Student: The target is UPF0102 protein AAur_2443: MVVMRAKDLLGRSGEALAADFLENQGMRIVDRNWRCPDGEIDIVAIDGDTLVVAEVKTRKSLDYGHPFEAVDAAKLARLHRLSSSWCRQHQLNAPRRRIDVVSVIDNGVVEPQLEHLRGVC

The starting nanobody, numbered sequentially, is: QVQLVETGGGLVQAGGSLRLSCAASGSTSRIVDMGWFRQAPGKEREFVATIRLATGKTYYADSVKGRFTISRDNGKNMVYLQMHSLKPEDTAIYYCAAAGLTLRLDLDSFDYWGQGTQVTVSS

Predicted structure:
Amino acid sequence: MVVMRAKDLLGRSGEALAADFLENQGMRIVDRNWRCPDGEIDIVAIDGDTLVVAEVKTRKSLDYGHPFEAVDAAKLARLHRLSSSWCRQHQLNAPRRRIDVVSVIDNGVVEPQLEHLRGVC
Amino acid sequence: QVQLVETGGGLVQAGGSLRLSCAASGSTSRIVDMGWFRQAPGKEREFVATIRLATGKTYYADSVKGRFTISRDNGKNMVYLQMHSLKPEDTAIYYCAAAGLTLRLDLDSFDYWGQGTQVTVSS
């Protein structure tokens, strides 16, 4: 029997929900959980002519916070660098780029709530 | 350049099973979808099944739902078509196909094709 951490199970479920949500919005999901030495991208998608890097935030409850927390400038800068690294590795010329945040609140009992913030920078 | 090679075709009796395999090689990091199409003699090529590699989401033609399963091997750029309950009308050349990464809104374009593998179902 393999024991998985609750964080890993929750994050994976929230990421799958986020990917489905973004596809229903008309985006094409082209990569997930991409890793390089400088970090990780949760979801890479294409929205028309725009490359989208989506950060997924998953929580079970709102007891101690809000579904959206501001993404700080250091994190945004890292995501921009990661988007460039992804494009370089995949040989994609993407002059239009966007960072999105998808917040997923899923306590496993009621239908999950999803909120999508387009273009946080 | 992406190359696709199908294997697993053959002769089988009605009600039987076959598993087709497709190996992708070359610039495979740029592939976003893979799928299977088939063409019977004298007929137009038709869609069978496709899988979105980033999500694992699958789509099937109505004629094969419940009988065929498309799947993938995450580490080796392999896609499989497991076929059960085969019927004579499943007889066709089966082609593996792949769609490449692009920013254009060309959502139904499969850019890469294999040579095909023959599946023959006898009654």

Tutor: All structures and binding outcomes here are computed predictions, not measurements.

Student: In the binder, L103 rests against the target's I46, D49, L92 and A94, while R104 has no lasting contact. How does L103W+R104Y alter the interaction?

Tutor: The predicted interaction is greatly diminished, with no reliable bound pose. Tryptophan may be too bulky for the leucine's site, though the two changes cannot be separated. The starting design remains our reference.

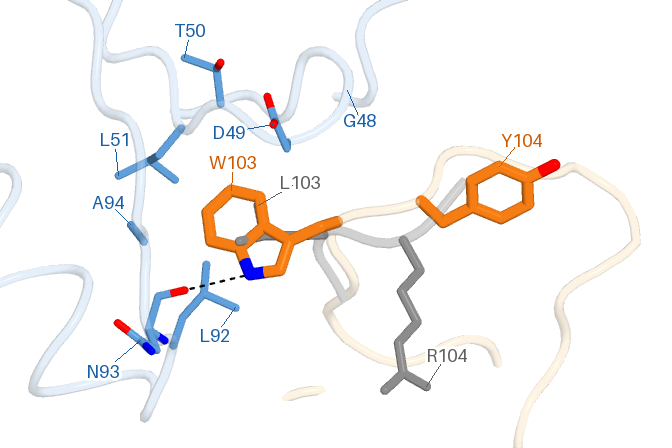
L103W+R104Y near target D49, L92 and A94, with old side chains gray, new ones orange and target residues blue. Each close-up shows one of several predicted models, with close polar atoms joined by dashes; the discussion ignores those that don't recur across predictions.

Student: Binder L101 contacts target V30, W86 and L92, and T102 makes a backbone hydrogen bond to target R28. Is L101G+T102D affinity-enhancing, affinity-reducing or neutral?

Tutor: Strongly affinity-reducing in the prediction, and no convincing complex forms. Glycine removes a hydrophobic side chain and loosens the backbone, which plausibly unsettles this loop, CDR3. The aspartate may contribute too.

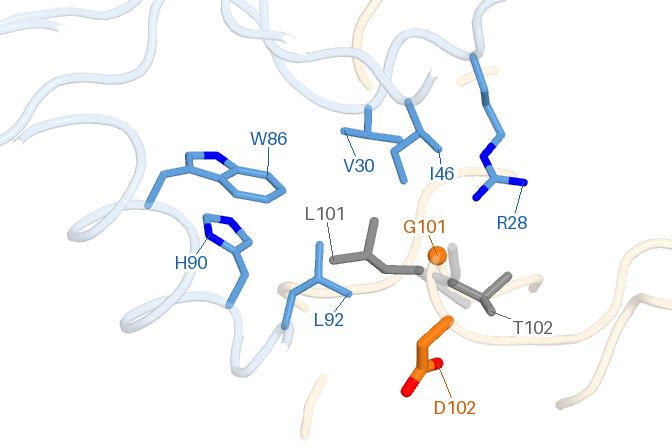
L101G+T102D laid onto the reference pose, near target R28, V30 and W86.

Student: Does L101F+L103F, replacing both leucines on that patch, gain or lose affinity?

Tutor: It loses much of its predicted affinity, and its placement is uncertain. Phenylalanine is also hydrophobic, so shape probably matters at one or both positions.

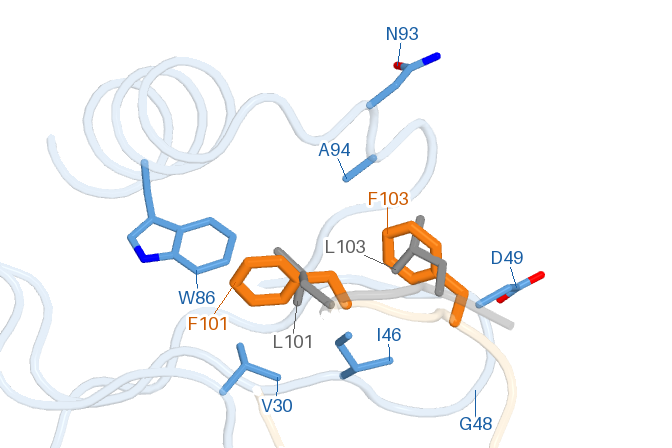
L101F+L103F near target V30, I46 and W86.

Student: Binder S29 grazes target Q89 and H90, and R104 has no regular partner. Is S29F+R104F better, worse or the same?

Tutor: Better, by prediction, and it becomes the reference. F29 lies against target H90 and Q91, while F104 brushes target G48. The ring at 29 may cover surface that serine cannot reach, but either change could be responsible.

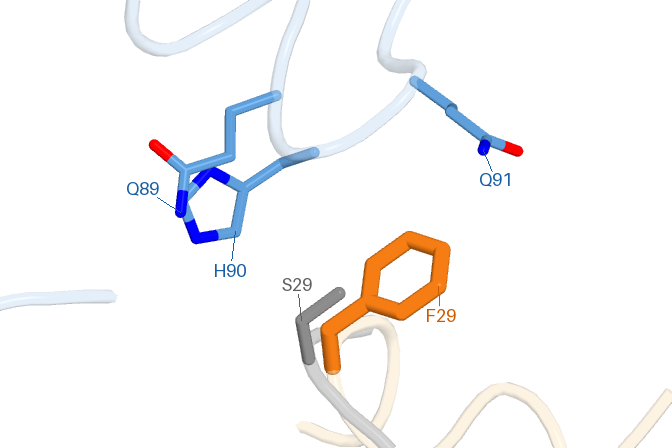
S29F beside target Q89, H90 and Q91.

Student: What is the impact on binding strength of L101M+L103S, at the leucines facing target V30, W86 and I46?

Tutor: Computed binding strength falls sharply, with no dependable pose. Methionine is more flexible and serine is small and polar, so the pair probably fills the hydrophobic patch poorly.

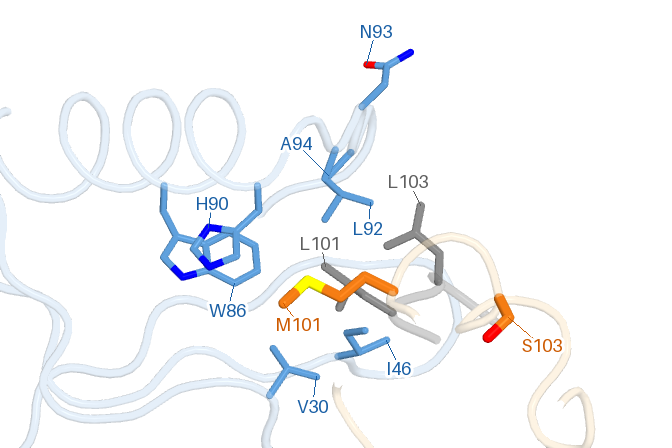
L101M+L103S near target V30, I46, W86 and L92.

Student: Binder L107 only skims target R28. How does L107R alter the interaction?

Tutor: The modelled interaction is enhanced, making this the reference. R107 also only skims R28, so the contacts do not explain the gain.

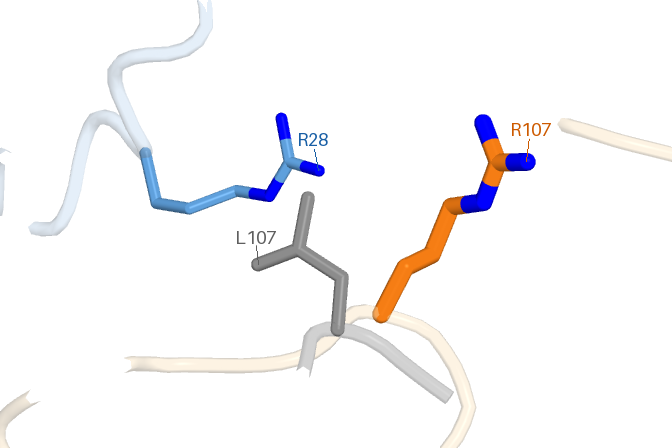
L107R beside target R28.

Student: Binder F29 sits against target H90 and Q91, and L105 against target R28 and I46. How would you classify F29Y+L105D?

Tutor: As strongly reducing predicted affinity. Y29 keeps its packing and adds a hydrogen bond to Q91, and D105 forms a salt bridge with R28. However, the leucine's packing disappears, as does a backbone hydrogen bond between binder F104 and target G48. The new polar contacts may not repay those losses and the cost of shedding water.

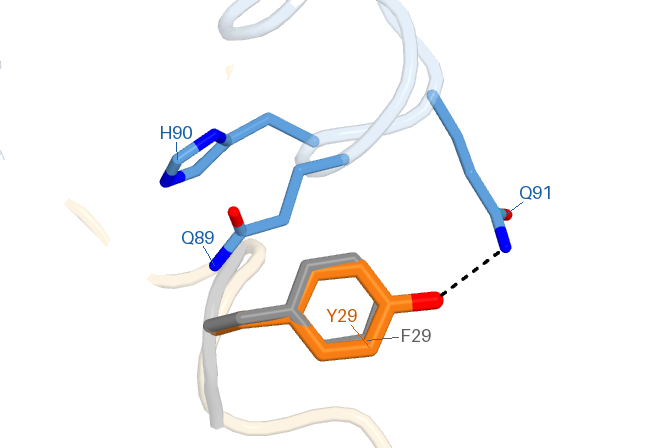
F29Y beside target Q89, H90 and Q91.

Student: Binder V32 contacts target V30, and R107 lightly touches target R28. Does V32I+R107L gain or lose affinity?

Tutor: It is predicted to lose a great deal. I32 still meets V30, and L107 has no stable contact. Binder K57 gains a salt bridge to target E23, and L105 a backbone hydrogen bond to R28, so the contacts offer little explanation. Undoing the favorable L107R probably accounts for some of the loss.

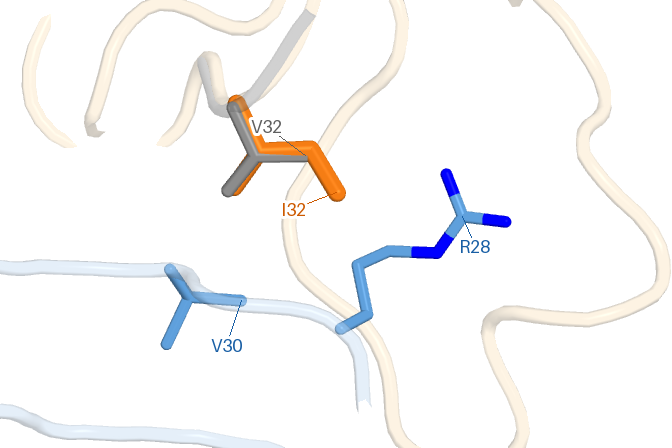
V32I near target R28 and V30.

Student: Binder L105 leans on target R28 and I46. Is L105G better, worse or the same as the reference?

Tutor: Far worse in the model, with no trustworthy pose. This single change suggests that position 105 needs side-chain packing, a backbone less flexible than glycine's, or both.

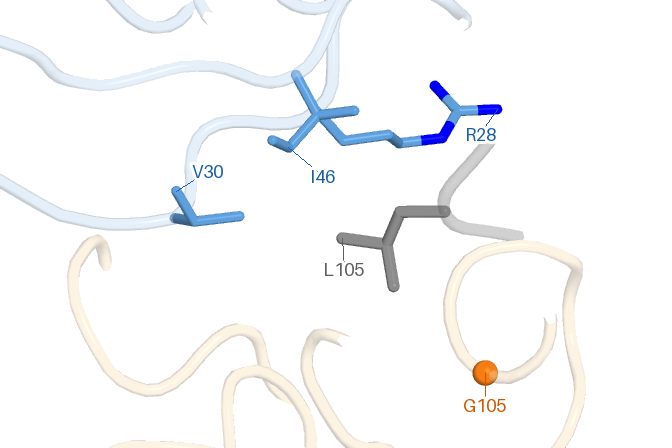
L105G laid onto the reference pose, near target R28, V30 and I46.

Student: Binder F29 covers target H90 and Q91. R52 forms a salt bridge with target E23 but lies against the target's positive R28. What does F29H+R52N do to binding strength?

Tutor: Predicted binding strength increases, and both changes carry forward. H29 contacts only H90, while N52 hydrogen-bonds to the backbone of target I29. Binder K57 gains salt bridges to target D20 and E23, although R107 now sits near R28's charge. Less repulsion at 52 and the new bonds could explain the gain, but neither change is isolated.

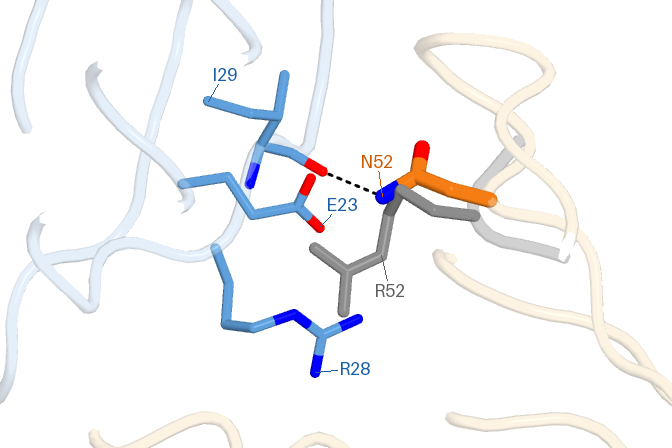
R52N near target E23, R28 and I29.

Student: Binder H29 now touches target H90, and L105 target R28. How does H29S+L105P alter the interaction?

Tutor: It leaves the predicted interaction about the same, so the reference stays. S29 hardly reaches H90, while P105 meets target R28 and I46. Binder D106 loses its backbone hydrogen bond to R28, and R107 its packing there. Proline's nonpolar ring seems an adequate substitute for leucine.

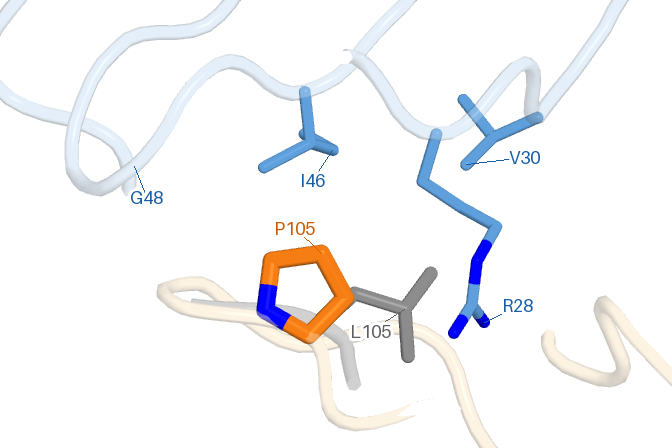
L105P near target R28, I46 and G48.

Student: Starting from those same contacts, how would you classify H29S+L105S?

Tutor: Affinity-reducing, as modelled. S29 again grazes target H90, and S105 touches and hydrogen-bonds to target R28. Binder V32 and G100 gain contacts with R28, but D106 loses its bond there and L101 leaves target I46. Only position 105 differs from the previous design, so proline outperforms serine, probably through nonpolar packing or rigidity.

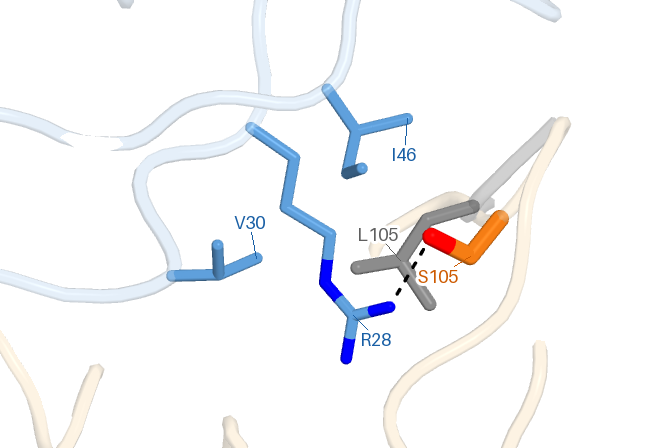
L105S near target R28, V30 and I46.

Student: Binder R30 hydrogen-bonds to the target backbone at H90 and Q91, and N52 does so at I29. Does R30K+N52Q gain or lose affinity?

Tutor: It loses predicted affinity. K30 touches and hydrogen-bonds to Q91 alone, and Q52 rests on target R28 instead of bonding to I29. Binder D106 and R107 also lose contacts with R28. Both changes are conservative, but these backbone bonds probably need a particular reach and geometry.

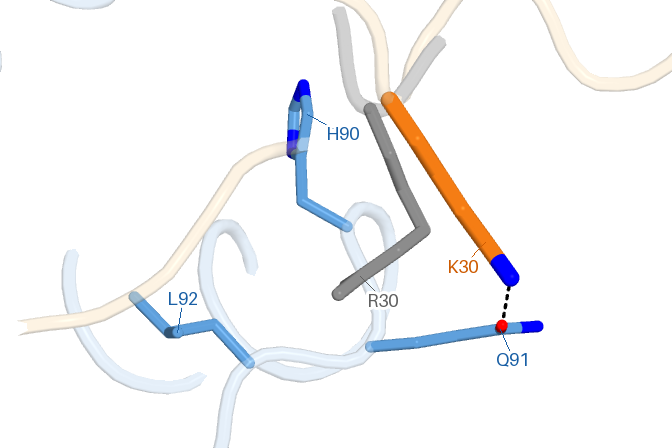
R30K beside target H90, Q91 and L92.

Student: Binder L105 contacts target R28, and R107 lies against both E23 and the like-charged R28. Is L105P+R107L better, worse or the same?

Tutor: About the same by prediction, and the reference is kept. P105 meets target R28 and I46, and L107 meets R28, while binder L101 loses I46 and D106 loses its bond to R28. Gains and losses may cancel, and the value of arginine at 107 seems to depend on its surroundings.

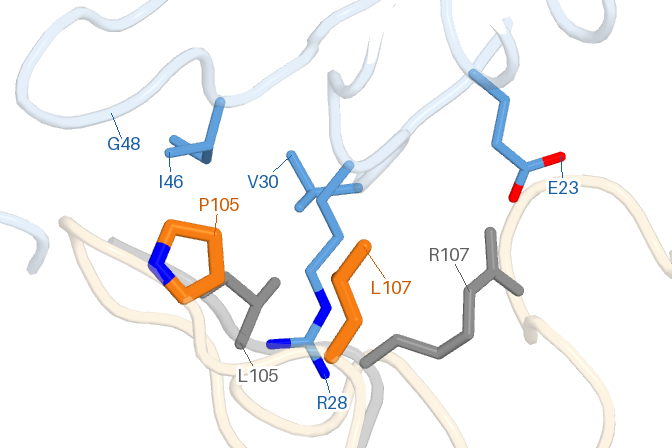
L105P+R107L near target E23, R28 and I46.

Student: Binder H29 rests on target H90, while A99 has no consistent contact. What is the impact of H29F+A99I?

Tutor: Computed binding strength increases, giving a new reference. F29 reaches target Q91 as well as H90, while I99 still has no consistent contact. The broader packing may help, though isoleucine could also act indirectly by supporting CDR3.

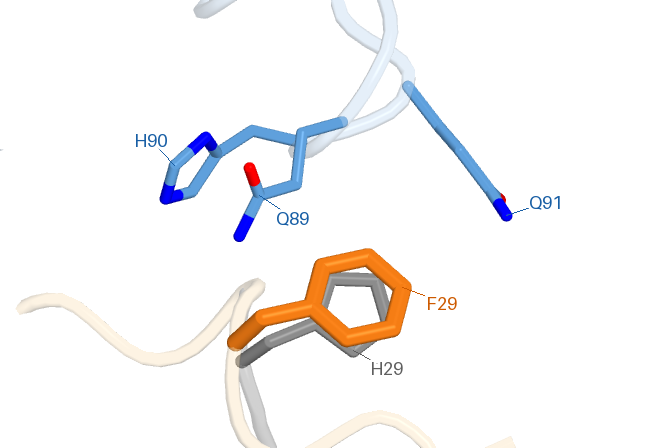
H29F beside target Q89, H90 and Q91.

Student: Binder R30 and N52 hold their hydrogen bonds to the target backbone. How does R30S+N52D alter the interaction?

Tutor: The modelled interaction is greatly diminished, with no clear binding pose. Serine is probably too short to replace arginine, and aspartate lacks asparagine's side-chain hydrogen-bond donor. Either could be the cause.

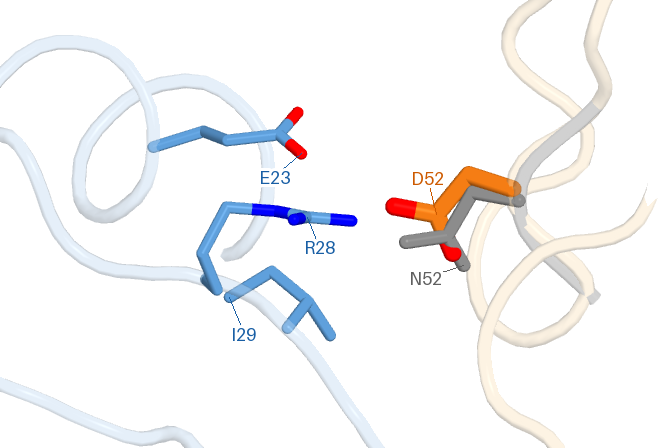
N52D laid onto the reference pose, near target E23, R28 and I29.

Student: Binder T55 touches target I29, and L101 sits among target V30, I46, W86 and L92. Does T55L+L101N gain or lose affinity?

Tutor: It is expected to lose heavily, and cannot be placed reliably. A polar amide probably suits that hydrophobic site poorly, although T55L may share the responsibility.

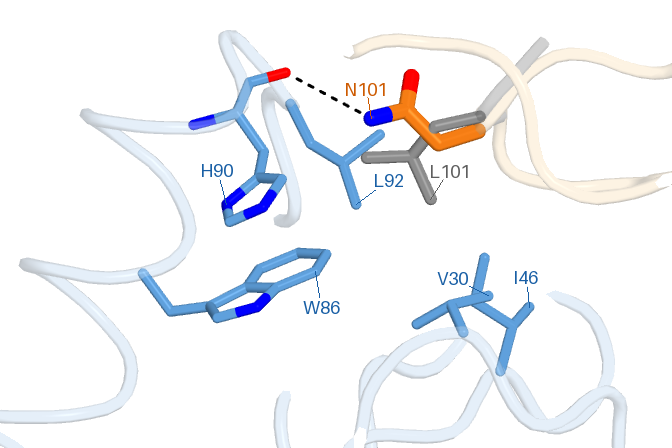
L101N near target V30, I46, W86 and L92.

Student: Which design is best overall?

Tutor: The one carrying S29F+R52N+A99I+R104F+L107R. It has a confidently modelled interface and is predicted to bind far better than the start: QVQLVETGGGLVQAGGSLRLSCAASGSTFRIVDMGWFRQAPGKEREFVATINLATGKTYYADSVKGRFTISRDNGKNMVYLQMHSLKPEDTAIYYCAAIGLTLFLDRDSFDYWGQGTQVTVSS

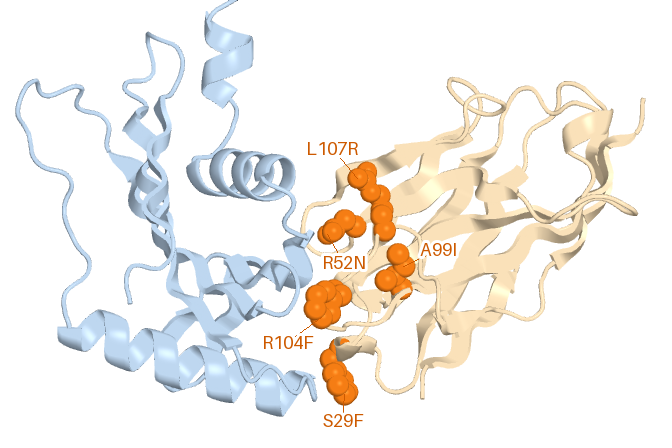
The final complex, with the target pale blue, the binder pale orange and side chains that differ from the start as orange spheres.

Student: What does this target want from a binder?

Tutor: The predictions favor leucines at binder 101 and 103, covering the target's hydrophobic patch of V30, I46, W86, L92 and A94. Every design replacing either fares far worse, though each carries two changes. At 105 they favor leucine or proline against target R28 and I46, over glycine, serine and probably aspartate.

Around that patch, they favor hydrogen bonds to the target backbone: binder R30 to H90 and Q91, N52 to I29, and the backbone of F104 to G48. Phenylalanine at 29 appears useful against target H90 and Q91, and arginine at 107 helps in at least one setting. The best design also pairs binder D33 with target R28, and K57 with target E23.

They argue against swapping R30 and N52 together, even for similar residues, and against trading nonpolar packing in CDR3 for an extra hydrogen bond or salt bridge.